Minibinder variants against an Alcaligenaceae integrase DNA-binding domain

The binder covered a patch of helix, neighbouring strands and a connecting loop on an integrase DNA-binding domain-containing protein from Alcaligenaceae. All structures were predicted, and binding changes were computed from them rather than measured.

Target sequence: MGFPTDLKIRTLSSDAKEQLLNDGDGLYLRVRASSKSWLYRYKSGEKQIKIGLGAYPTVTLAMARALTKEANALRAQSIHPQDAR

Starting binder, 75 residues: MSAFRRRLAALEAAATTAEDRDFATFYRNFMRLHSGFGPRFFTRERLRRMERLLPPELRAGFRRAAELFRRDMAQ

Computed backbone of the complex, before any changes:
Amino acid sequence: MGFPTDLKIRTLSSDAKEQLLNDGDGLYLRVRASSKSWLYRYKSGEKQIKIGLGAYPTVTLAMARALTKEANALRAQSIHPQDAR
Amino acid sequence: MSAFRRRLAALEAAATTAEDRDFATFYRNFMRLHSGFGPRFFTRERLRRMERLLPPELRAGFRRAAELFRRDMAQ
């Protein structure tokens, strides 16, 4: 279940409290009263790691998804069997 | 990390145009990504693909930040 287009994201707002909307694969949109920002979450051991990817609209939906995809691919590479030799 | 934070503070203090602010914003994003994923994220090919996904008006700031961040990582 992914987000709507950039146009629909532009119209999102949360007047009283922060909303955290899930785009999948670890990507979230944090929506506040006057700001929107991207958050990437993943587990490292027992810890949940949260990385801000930047503010909408400077970081677009397409860029946030690309960052997430590249981040997930990089993490998969770091546990490649070659590194275990 | 303090070297990247000092660079970011300098970029933010010097920003006078929308492009300068985009530049600083993308540098901050790279700093955060570096803390989570390390230097393997910042390959030239990966950054080129990401730049091409941006609207044209954002590409200059992104490119500037990527070039500077890769340079700072090499030190």

Each variant was compared with the current lead, initially the starting binder, and its swaps were dropped unless it took over. Target residues are labelled as such; all others are the binder's.

The first variant combined L33M, F37V and M50R. L33 grazed target I51, L53 and L67; F37 nestled among target Y40, Y42, I51, A71, L74 and R75; M50 lay against target M63, L67 and E70. Predicted binding went down sharply, with no reliable placement. Shrinking a pocket-filling ring and adding charge beside hydrophobic residues were both plausible causes.

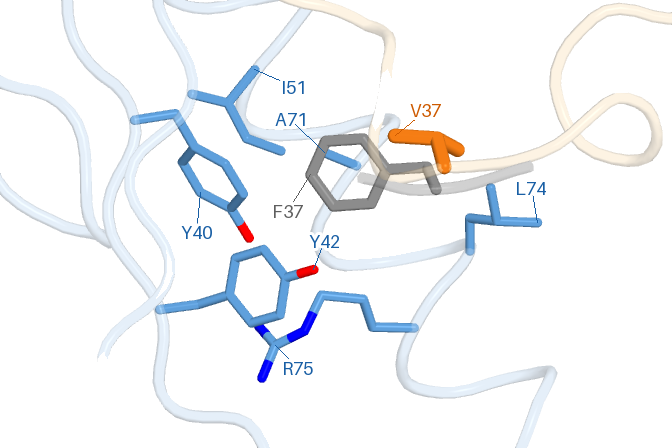
F37V overlaid on the earlier pose by target Y40, Y42 and L74, with the old side chain gray, the new orange and target residues blue. In every panel, a dashed line is a polar contact in that particular model; only those that persist from model to model count as bonds in the text.

R32Q and F62E replaced residues resting on target G52 and M63, respectively. Our model suggested that the pair greatly hindered recognition. No dependable pose emerged, perhaps because glutamate made a poor partner for methionine.

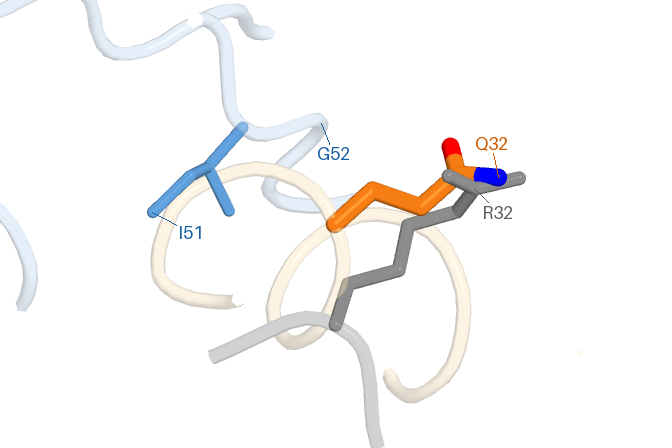
R32Q overlaid on the earlier pose by target I51 and G52.

R32M with F62E altered the same contacts, at target G52 and M63. Its predicted effect was to reduce binding severely, again without a trustworthy pose. The shared F62E was suspect, but both variants had also lost the arginine.

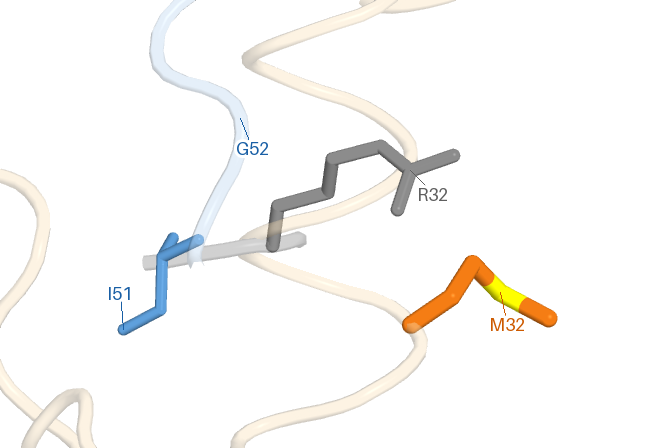
R32M overlaid on the earlier pose by target I51 and G52.

L33F and E51D changed light contacts, L33's with target I51, L53 and L67 and E51's with target M63. With both in place, binding dropped steeply, per the model. The pose was uncertain; a rigid ring at 33 may have crowded the interface.

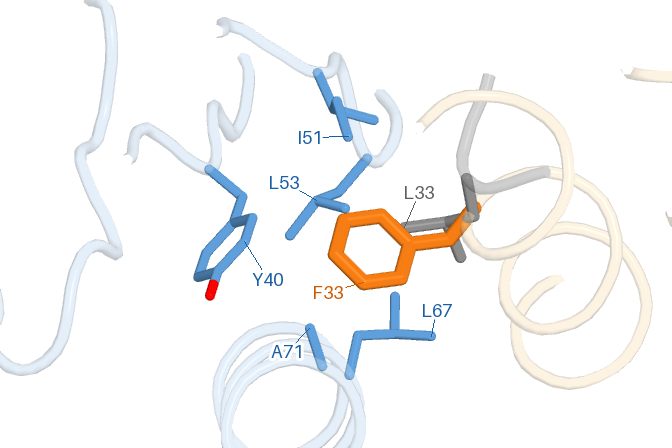
L33F near target I51, L53 and L67.

R46Y, E51Y and P55A came together. R46 formed a salt bridge with target E70, E51 brushed target M63, and P55 touched target T60. Binding was predicted to be much poorer, with no settled pose. Losing the charge pair offered one explanation.

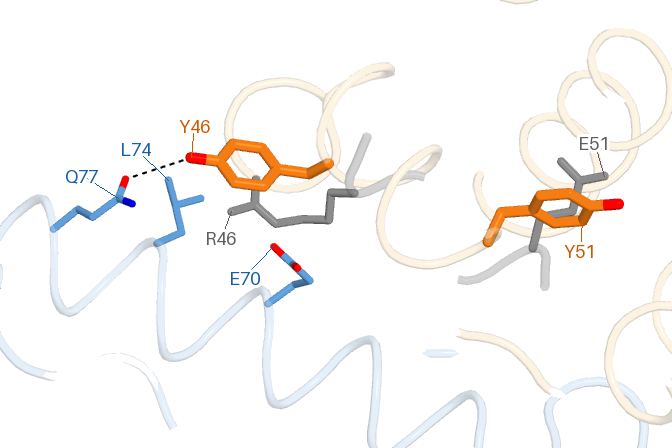
R46Y and E51Y, with target E70, L74 and Q77.

F26H, R32W and R49F replaced a ring against target T58, an arginine on target G52 and another bridging to target E70. Modelled binding went far down. The binder could not be placed reliably, possibly because both long, charged side chains had become bulky rings.

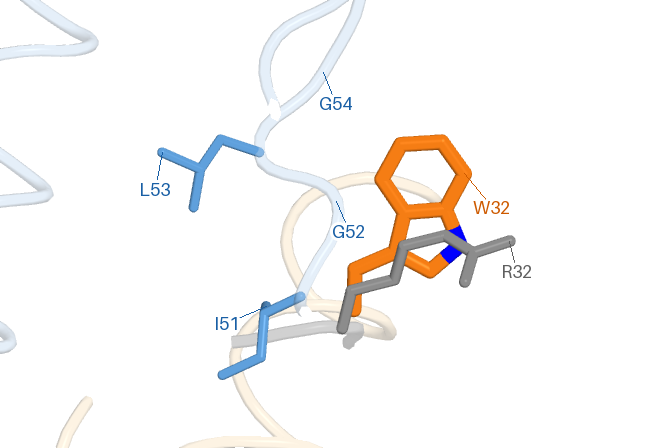
R32W beside target I51 through G54.

F26M, G36A and L58Q were tested next. F26 and L58 leaned on target T58, while G36's backbone hydrogen-bonded to target Y42. Our model suggested enhanced recognition, and this became the current lead. A36 met target I51 and L33 settled onto target L67, although M26 had no steady contact, Q58 only skimmed target T60, and the contacts of M50 with target M63 and P55 with target T60 disappeared. Alanine may have helped by adding packing and steadying the helix, but it was not tested alone.

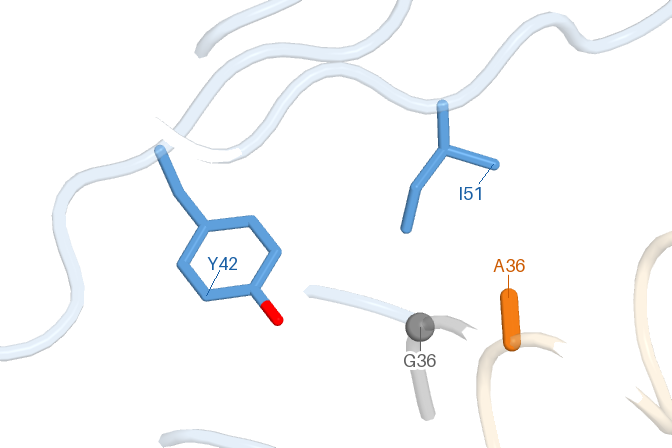
G36A near target Y42 and I51.

A14S and M31V changed residues without steady target contacts. The predicted effect on binding was essentially nothing, and the current lead stayed. Neither new residue engaged the target, which probably explained the indifference.

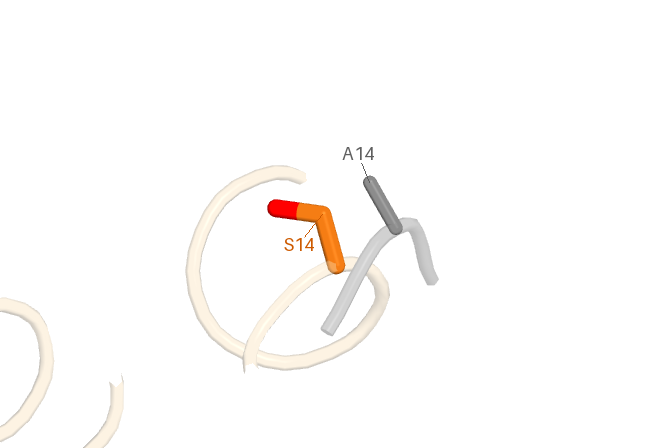
A14S, with no target residue close enough to draw.

R32V, A36L and R46N followed. In the current lead, R32 hydrogen-bonded to the backbone of target G52, A36 touched target I51, and R46 paired with target E70. Binding fell heavily, per the model, leaving no credible pose. Lost polar contacts or crowding by leucine could have been responsible.

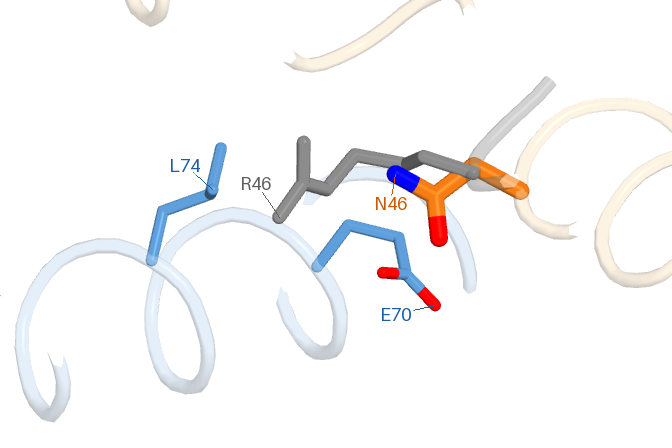
R46N near target E70 and L74.

R32A and L54Y replaced the hydrogen-bond partner of target G52 and a leucine against target M63. Binding was expected to be poorer. A32 hardly reached target G52, and Y54 stayed on target M63 while F62 lost it. Either the missing hydrogen bond or displacement by tyrosine may have mattered.

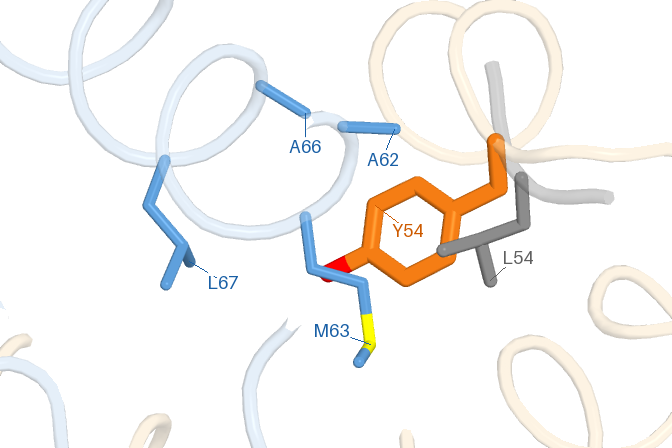
L54Y by target A62, M63, A66 and L67.

A14S, R40E and R46N involved a noncontacting alanine, an arginine on target L74 and a salt bridge to target E70. Predicted binding went down sharply, and no pose was convincing. A14S had been tolerated earlier, pointing toward the arginine swaps; neutral asparagine could not preserve the salt bridge.

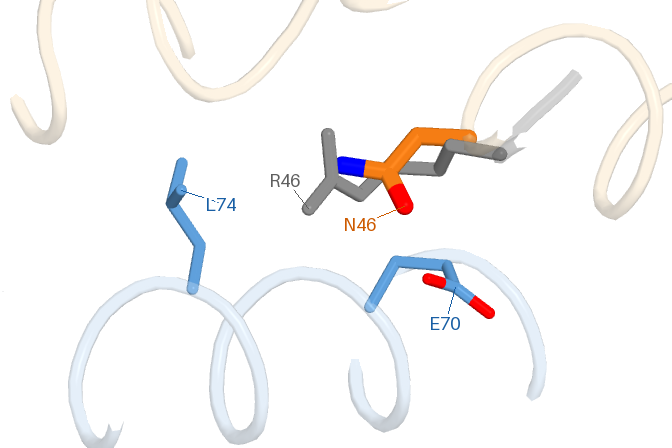
R46N with target E70 and L74.

Another variant carried L33M, F41Q and R46K. L33 touched target L67, F41 covered target L67, E70, A71 and L74, and R46 bridged to target E70. Our model suggested greatly hindered recognition. M33 moved to target A71, Q41 kept only target L74, and neither K46 nor R49 formed a salt bridge with target E70. Hydrophobic cover and charge pairing both seemed to suffer.

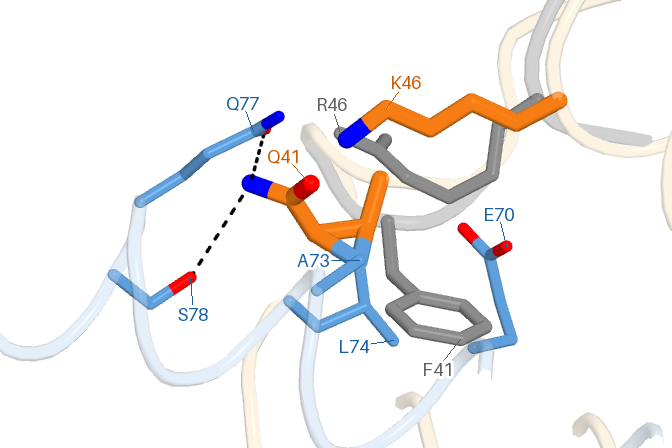
F41Q and R46K by target E70 and L74, with the old binder overlaid on the new pose.

R5K, R28K and N29P changed two arginines without steady contacts and an asparagine now only grazing target L53, G54 and V59. The predicted effect was to improve binding, making this the current lead. The lysines made no steady contacts either, but P29 rested on target L53, and L33 gained target I51 and L53 as A36 lost target I51. Proline often disrupts helices, yet here its nonpolar ring may have suited the strand surface.

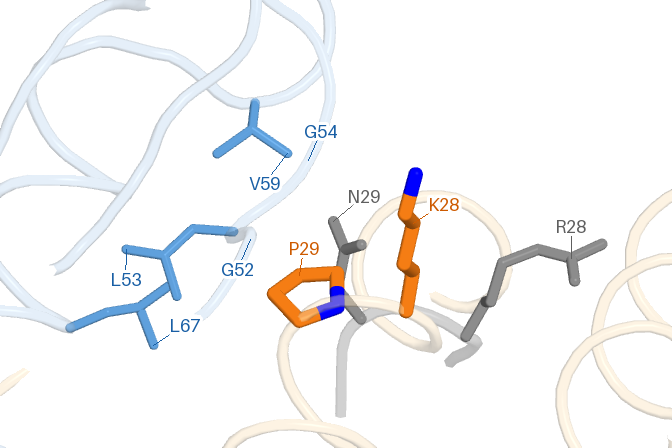
N29P and R28K, with target G52, L53 and G54.

T25Q and M50F altered T25, on target T58, and M50, now on target A66, L67 and E70. Binding dropped steeply, per the model. Q25 lost its contact. F50 added target M63, but L33 let go of target I51, R46 of target L74, and R49 no longer pressed against target E70. The ring may have wedged its neighbours away.

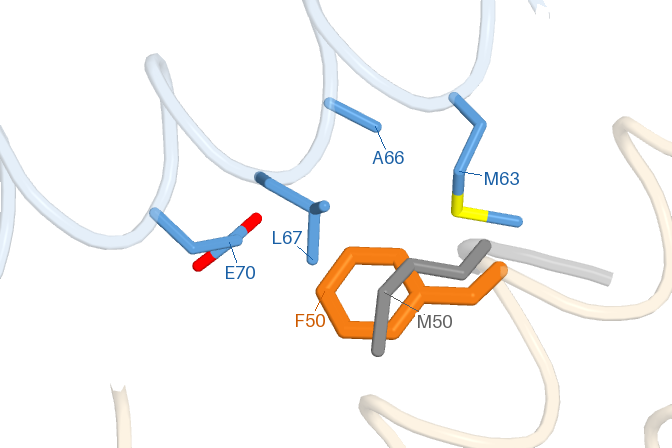
M50F by target M63, A66, L67 and E70, with the old binder overlaid on the new pose.

M26Y, L33Y and L54Y replaced side chains touching, respectively, target M63; target I51, L53 and L67; and target A62 and M63. Binding was predicted to be much poorer. Y26 kept its partner, Y54 traded target A62 for A66, and Y33 added target A71 and a hydrogen bond to target L67's backbone. A36 regained target I51, but F41 lost target A71, M50 lost target A66, and Q58 lost a hydrogen bond to target T60. The added bulk possibly disturbed the wider fit.

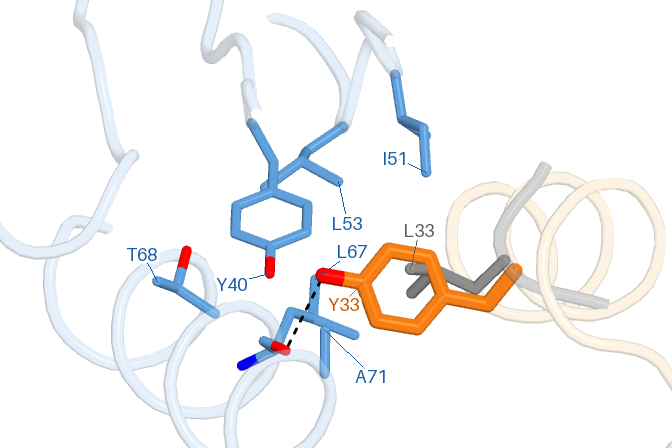
L33Y among target I51, L53, L67 and A71.

M31V and R40E were then paired. M31 had no steady contact, while R40 lay on target L74 and hydrogen-bonded to target S78. Predicted binding went up, and this became the current lead. V31 remained off the target, E40 kept only target L74, and distant D22 gained packing and a hydrogen bond with target T58. Local contacts did not explain the gain, but it made R46N the likelier culprit in the earlier R40E variant.

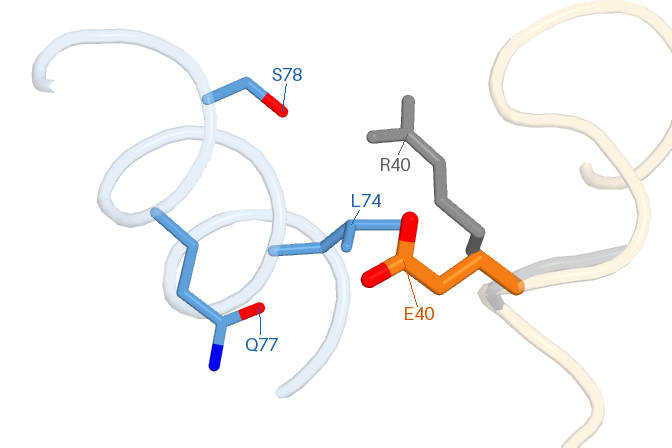
R40E near target L74, Q77 and S78.

R32V, F37H and E40R changed the hydrogen-bond partner of target G52, the ring in the pocket by target Y40 and Y42, and a contact with target L74. Our model suggested severely hindered recognition, with no reliable pose. Valine could not make arginine's side-chain hydrogen bond, and histidine was perhaps too polar for the pocket.

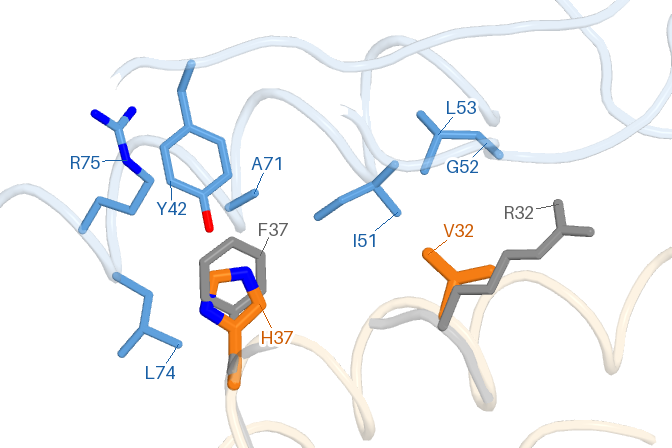
F37H and R32V overlaid on the earlier pose by target Y42, I51, G52 and L74.

The best design carried R5K, F26M, R28K, N29P, M31V, G36A, R40E and L58Q. It was predicted to bind far better than the start, with a confidently modelled interface.

Final binder: MSAFKRRLAALEAAATTAEDRDFATMYKPFVRLHSAFGPEFFTRERLRRMERLLPPEQRAGFRRAAELFRRDMAQ

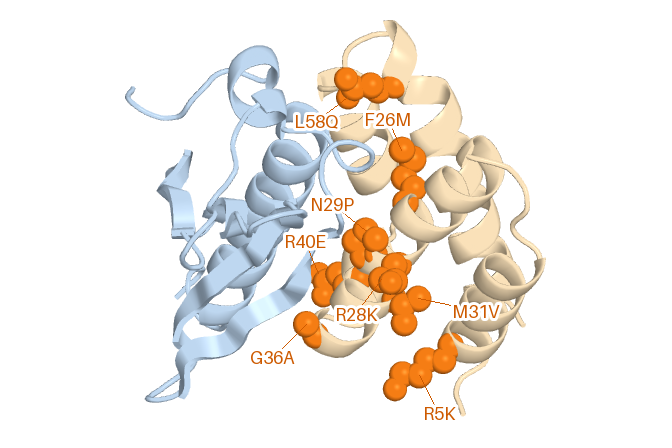
The final complex, with the target pale blue, the binder pale orange and changed side chains as orange spheres.

The predictions favored a hydrophobic centre: F37 in the pocket around target Y40, Y42, I51 and A71, F41 across target L67 and L74, and aliphatic L33 and M50 against target L67. Compact P29 and A36 suited target L53 and I51, while M26, L54 and F62 covered target M63. Around this centre they favored long arginines, with R32 reaching the backbone of target G52 and R46 and R49 pairing with target E70, plus hydrogen bonds from D22 to target T58 and Q58 to target T60. They argued against aromatic rings at 33, 50 or 54, smaller or polar replacements at 37, 41 or 62, and giving up those arginines. Because swaps always came in groups, each single-position preference remained an inference.